Fitting a nanobody to a HigA antitoxin

How can one binder suit a surface where acidic side chains sit beside oily ones? Covering a carboxylate takes away its water and calls for a polar partner, while a neighbouring leucine is best met by a nonpolar group. That is the problem posed by this site of helices and loops on a HigA family addiction module antidote protein from Bacteroidales.

Target sequence: MATYDFSNAIPYVPTHVGELINDELVASGLSVEQLSEKANIELIALNETISGKRQLSTEMALQIESVMGIPASLLLNIQIQYNSFLRRK

Starting nanobody (VHH): QVQLQESGGGLVQPGGSLRLSCAASGFTVSNYRMSWVRQAPGEGREWVSTIESVIGTTYYADSVEGRFTIARDNVKNTLYLLMDSLKSDDTAVYYCARDRFIYGIFRPDYWGQGTQVTVSS

Residues are numbered sequentially along each chain, not by an antibody scheme. Each candidate makes one replacement in the current lead, the best design so far. All structures and binding changes here are computed predictions, not laboratory observations.

1. How does the nanobody bind with leucine in place of Arg100, in its CDR3 loop? Result: it is predicted to bind far more weakly than the starting design, which remains the lead. Arg100 rests against target Asp23 and forms salt bridges with Asp23 and Glu24. Leucine yields no reliable bound structure, plausibly because it offers those acids neither charge nor hydrogen bonds.

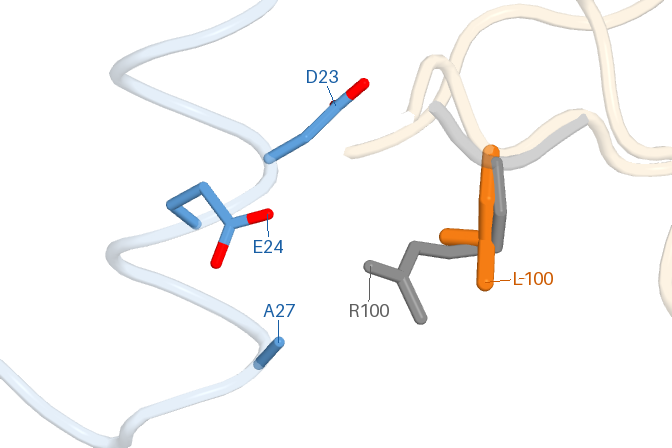
Leucine (orange) in place of binder Arg100 (gray), with target Asp23, Glu24 and Ala27 in blue. Only one of the repeated predictions is pictured each time, with dashes for its possible hydrogen bonds; the discussion ignores those that don't recur across predictions.

2. Is it true that lysine in place of Arg100 leaves binding unaffected? Result: no, predicted binding drops sharply. Lysine keeps the positive charge, yet the complex cannot be modelled with confidence. Target Asp23 and Glu24 may need the reach and hydrogen-bonding geometry of arginine's flat guanidinium group.

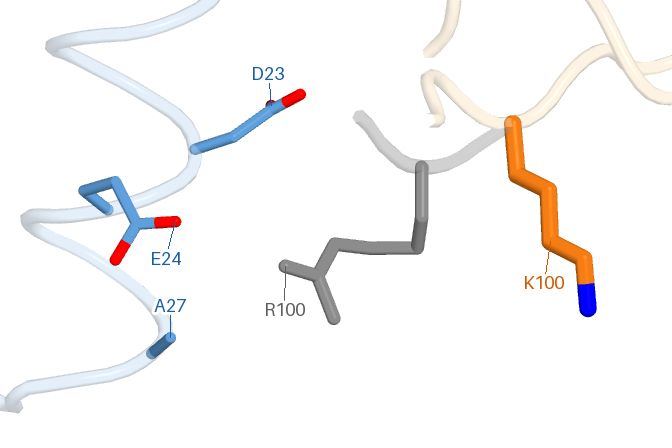
Lysine in place of binder Arg100, with target Asp23, Glu24 and Ala27.

3. How does binding shift, if at all, with valine in place of Tyr59 in CDR2? Result: it shifts far downward in the prediction. The tyrosine lies against Val13 in a target loop. Valine is nonpolar but probably too short to stand in for the ring, and this candidate's placement is uncertain.

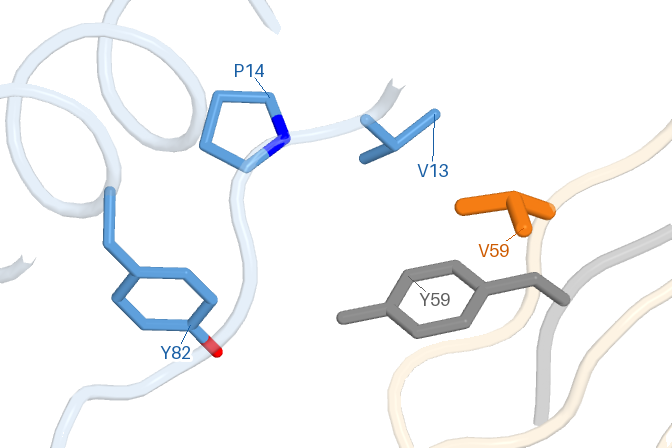
Valine in place of binder Tyr59, with target Val13, Pro14 and Tyr82.

4. How does a candidate with leucine in place of Val54 in CDR2 compare with the current lead? Result: it is expected to bind more weakly, so valine stays. Val54 nestles against target Glu19, Asn22 and Ile50, and its backbone hydrogen-bonds to Glu19. Leucine keeps only the Asn22 contact. Binder Ile55 also loses its backbone bond to Glu19, and binder Tyr32 leaves target Val26. The larger side chain appears to fit this spot poorly.

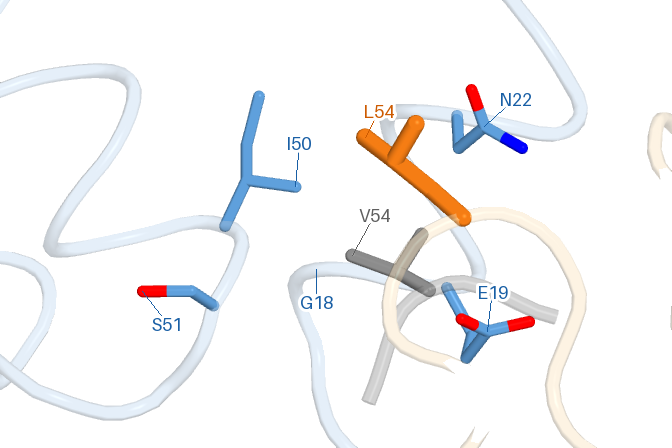
Leucine in place of binder Val54, with target Glu19, Asn22 and Ile50.

5. Would leucine in place of Ile55 in CDR2 leave binding unchanged? Result: no, predicted binding rises, and this becomes the current lead. Both residues sit against target His16 and Ser51 and make a backbone hydrogen bond to Glu19. Leucine branches farther from the backbone and might settle more comfortably, but the unchanged contacts do not explain the gain.

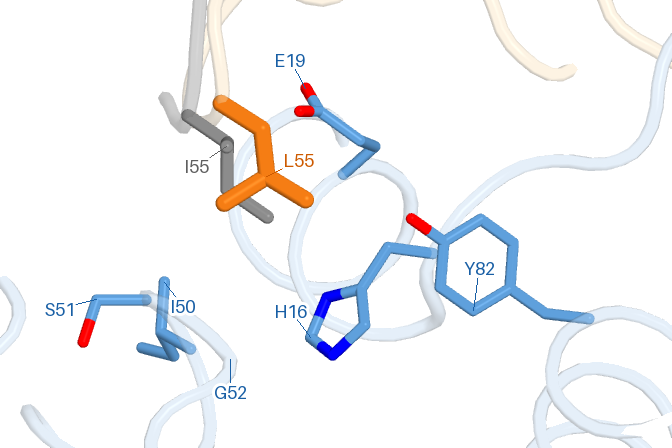
Leucine in place of binder Ile55, with target His16, Glu19 and Ser51.

6. Which way, if either, does binding move with histidine in place of Arg100? Result: computed binding falls far below that of the Leu55 lead. No dependable complex emerges. Histidine is shorter than arginine and mostly uncharged at neutral pH, so it probably cannot sustain the salt bridges to target Asp23 and Glu24.

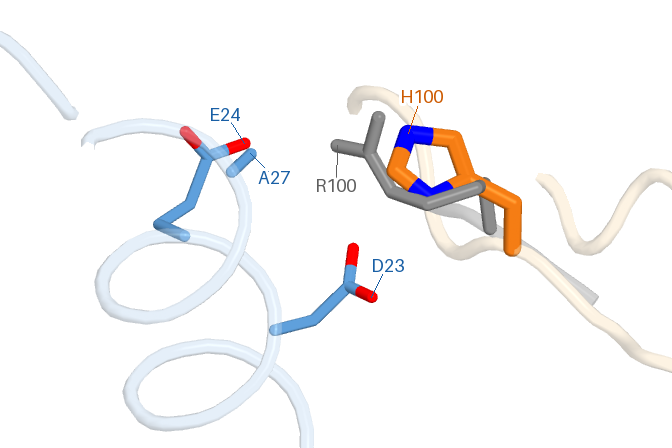
Histidine in place of binder Arg100, with target Asp23, Glu24 and Ala27.

7. How does lysine in place of Arg100 fare now that the nanobody carries Leu55? Result: it is predicted to bind far more weakly than the current lead. Again the bound arrangement is uncertain. The CDR2 change does not seem to compensate for losing arginine's pairing with the target's acids.

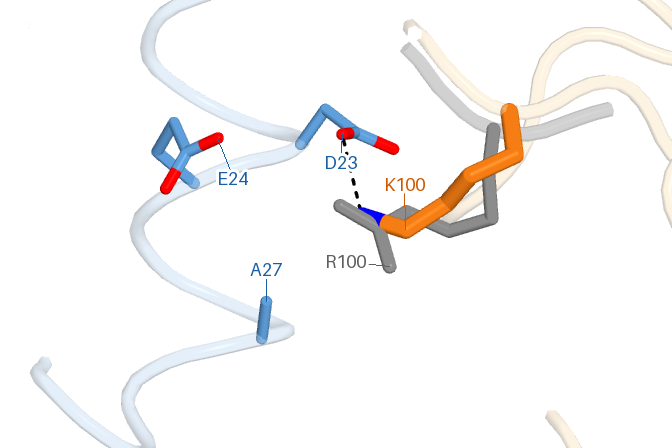
Lysine in place of binder Arg100, shown with target Asp23, Glu24 and Ala27.

8. Is binding indifferent to lysine in place of Phe101 in CDR3? Result: no, it is predicted to drop steeply. Phe101 contacts a hydrophobic cluster of target Leu20, Leu74 and Ile78, while its backbone hydrogen-bonds to Asp23. The lysine candidate cannot be placed reliably, which fits the high cost of burying a charge among oily side chains.

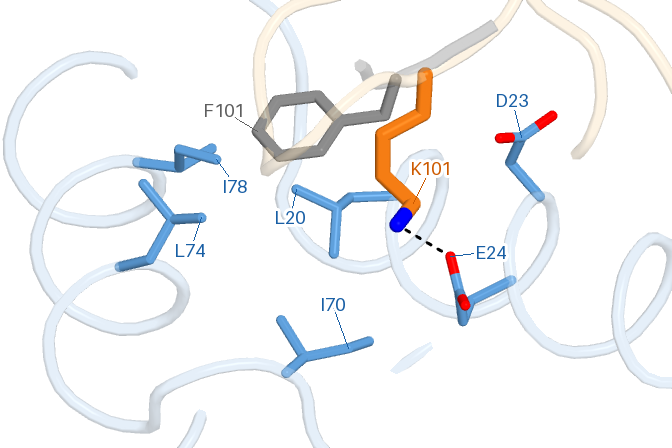
Lysine in place of binder Phe101, with target Leu20, Asp23, Leu74 and Ile78.

9. What happens to binding with phenylalanine in place of Arg100? Result: modelled binding shifts far downward. The ring is flat, like arginine's tip, but cannot form salt bridges with target Asp23 and Glu24. No trustworthy structure results, suggesting that bulk and flatness are not enough.

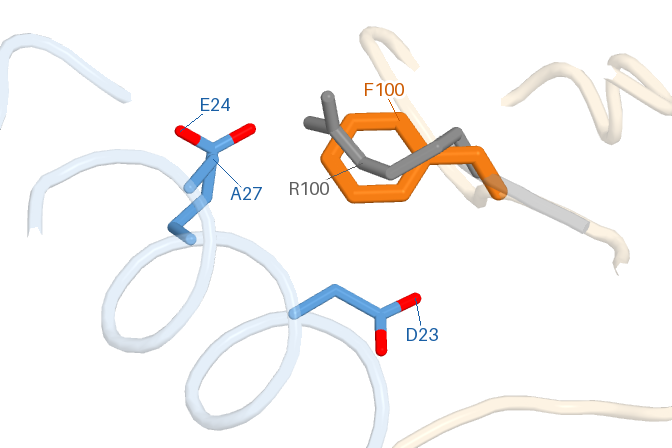
Phenylalanine in place of binder Arg100, with target Asp23, Glu24 and Ala27.

10. How does the nanobody bind with arginine in place of Phe101? Result: far more weakly than the current lead, by prediction. Although target acids lie nearby, no convincing complex appears. The likely reason is that this side chain faces target Leu20, Leu74 and Ile78, which suit a nonpolar ring better than a charge.

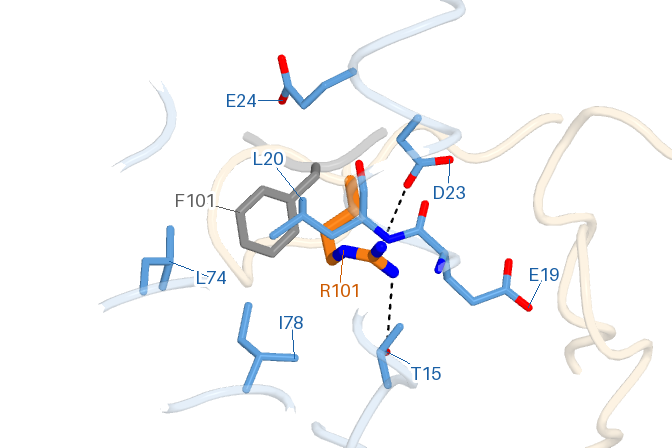
Arginine in place of binder Phe101, with target Leu20, Asp23, Glu24, Leu74 and Ile78.

11. Does glutamine in place of Glu52 in CDR2 leave binding as it is? Result: no, predicted binding drops greatly. Glu52 lies against target Glu19, like charge beside like charge. Glutamine removes that repulsion and hydrogen-bonds to Glu19 and the backbone of target Pro14. The nanobody shifts, and its Arg33 gains contacts with target Val13 and Pro14 and a salt bridge to Glu19. However, binder Tyr32 leaves target Val26, and binder Ser53 and Val54 lose hydrogen bonds to target Asn22 and Glu19, respectively. This mixed exchange does not clearly explain so large a drop.

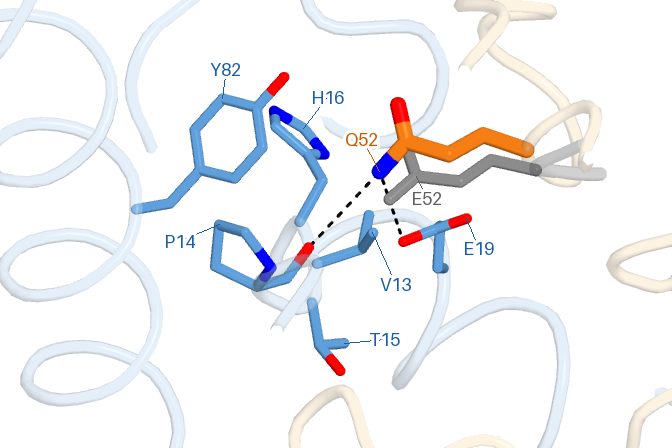
Glutamine in place of binder Glu52, with target Val13, Pro14, Thr15 and Glu19.

12. How does binding shift, if at all, with serine in place of Arg107 in CDR3? Result: it is computed to shift far downward. Neither residue contacts the target steadily, but the nanobody repositions. Binder Phe101 trades target Ile78 for Thr15, binder Tyr103 meets target Leu74, and binder Phe106 loses target Thr15 and Glu19. Arg107 may act indirectly, by supporting the loop's shape.

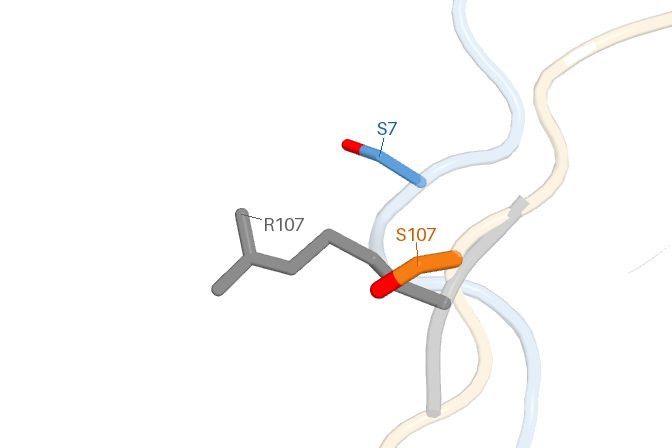
Serine in place of binder Arg107, with target Ser7.

13. How does a candidate with asparagine in place of Leu55 compare with the current lead? Result: its predicted binding is weaker. Asparagine still touches target Ser51 and adds a hydrogen bond to its backbone, but gives up the His16 contact and the backbone bond to Glu19. In the shifted complex, binder Ser53 hydrogen-bonds to target Glu19 and binder Val54 reaches target Ser51. These additions apparently do not repay the loss of leucine's nonpolar packing.

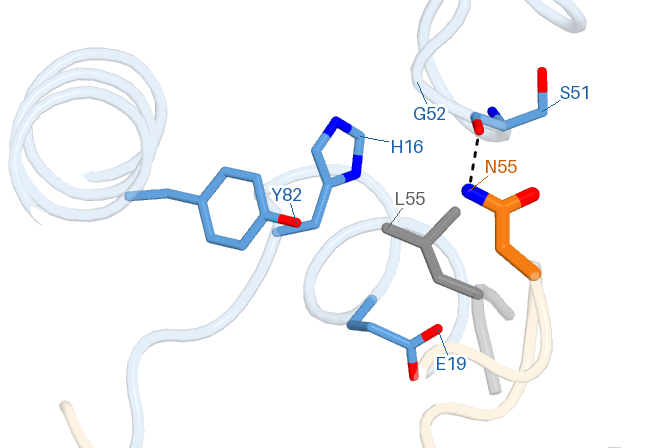
Asparagine in place of binder Leu55, with target His16, Glu19 and Ser51.

14. Is it true that threonine in place of Glu52 makes no difference? Result: no, binding is expected to rise, and Thr52 joins Leu55 in the current lead. Threonine only grazes target Val13 and Glu19. As the nanobody shifts, its Asn31 hydrogen-bonds to target Asn22, and its Arg33 gains target Val13 and the Pro14 backbone. Binder Tyr32, Ser53 and Val54 lose the same contacts as with glutamine. Since glutamine also removes the charge, relief of repulsion cannot be the whole story, and threonine's smaller size may matter too.

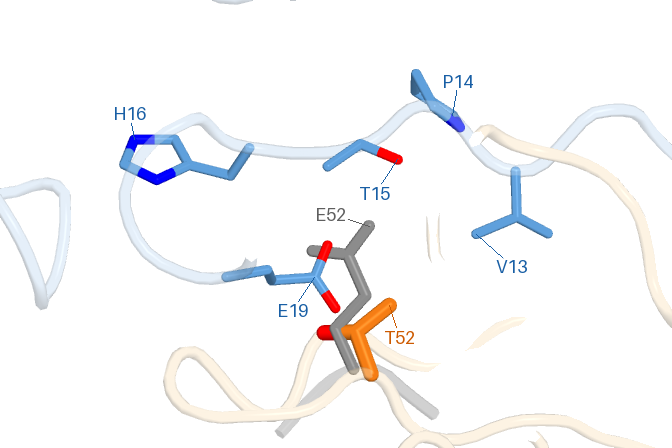
Threonine in place of binder Glu52, with target Val13, Pro14, Thr15 and Glu19.

15. Which way, if either, does binding move with aspartate in place of Leu55? Result: far downward, according to the prediction. Leucine covers target His16 and Ser51, whereas the aspartate candidate has no reliable placement. As with asparagine, nonpolar surface is lost, and a negative charge near target Glu19 may add to the penalty.

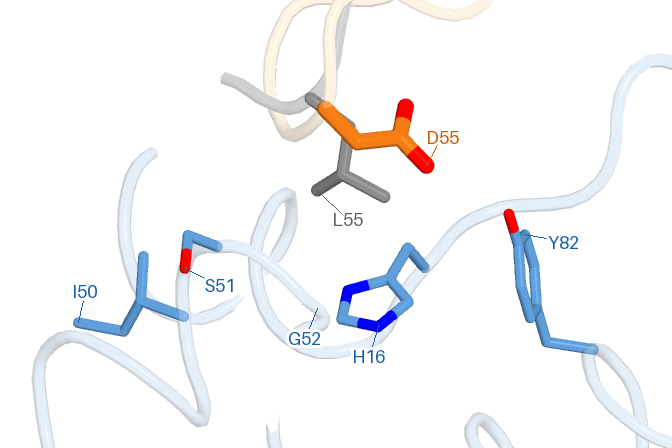
Aspartate in place of binder Leu55, overlaid on the earlier design's pose, with target His16, Ile50 and Ser51.

16. How does the nanobody bind with phenylalanine in place of Asp99 in CDR3? Result: it is predicted to bind more tightly and becomes the current lead. Asp99 has no steady target contact, and the ring merely brushes target Phe6 and Asp23. The complex rearranges: binder Tyr32 regains target Val26, binder Arg33 hydrogen-bonds to target Thr15, and binder Asn31 now bonds to target Asn22 through its own backbone. Binder Trp47 and Ser53 lose hydrogen bonds to target Asn8 and Glu19, respectively. The benefit may come from this reseating more than from direct contact.

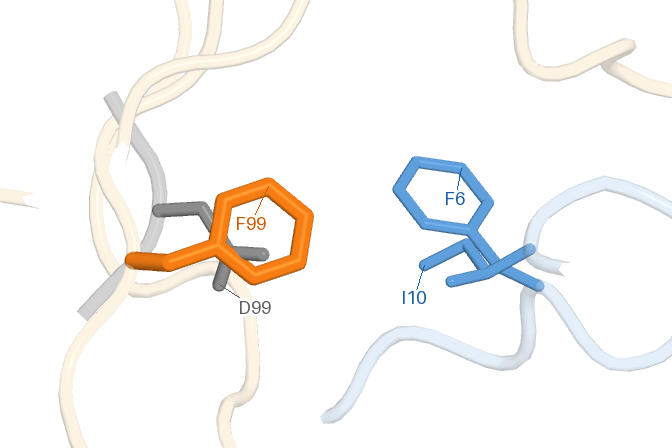
Phenylalanine in place of binder Asp99, with target Phe6 and Ile10.

17. Would valine in place of Phe99 leave binding unaffected? Result: no, predicted binding falls sharply, so phenylalanine stays. Valine settles against target Ile10 and the nanobody moves. Its Val54 gains target His16, Gly18 and Glu19, but in CDR1, Asn31 and Tyr32 both leave target Val26, and Asn31 loses its bond to target Asn22. Being nonpolar seems insufficient at position 99, where the ring may help keep CDR1 on the target.

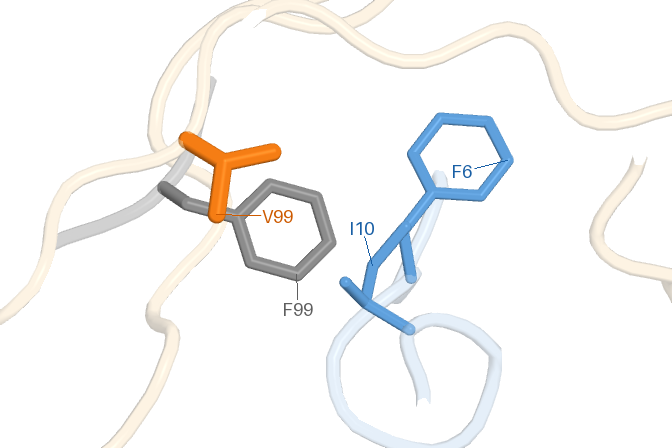
Valine in place of binder Phe99, with target Phe6 and Ile10.

The best design overall is candidate 16, with threonine in place of Glu52, leucine in place of Ile55 and phenylalanine in place of Asp99. Its interface is modelled with confidence, and it is predicted to bind far better than the start.

Final sequence: QVQLQESGGGLVQPGGSLRLSCAASGFTVSNYRMSWVRQAPGEGREWVSTITSVLGTTYYADSVEGRFTIARDNVKNTLYLLMDSLKSDDTAVYYCARFRFIYGIFRPDYWGQGTQVTVSS

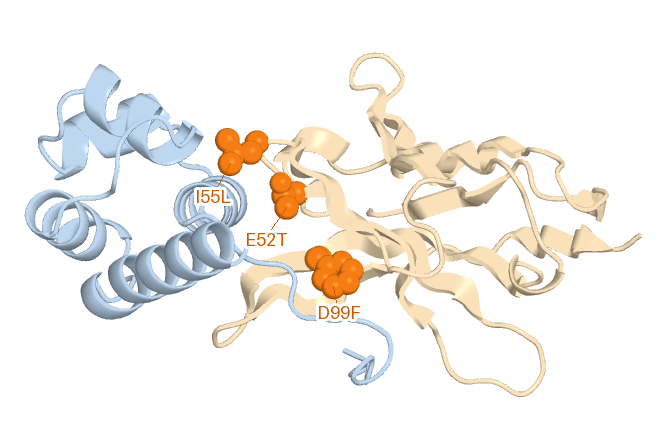
The whole final complex, with the target pale blue, the binder pale orange and side chains that differ from the start as orange spheres.

So what does this target want from a binder? In CDR3, the predictions favor arginine at 100 beside target Asp23 and phenylalanine at 101 against target Leu20. They also favor Phe99 and Arg107, despite their scant direct contact. In CDR2, they favor a small, neutral threonine at 52, a compact valine at 54, leucine at 55 against target His16 and Ser51, and tyrosine at 59 over target Val13. Binder Asn31, Tyr32, Arg33, Phe106 and framework residues such as Trp47 also line the modelled interface, though no replacement tests them.

The predictions argue against even lysine at 100, a positive charge at 101, a polar or acidic residue at 55, extra bulk at 54, glutamine at 52, and valine in place of the rings at 59 or 99. They also favor judging each replacement across the whole interface, because a new hydrogen bond in one place can come with lost contacts elsewhere.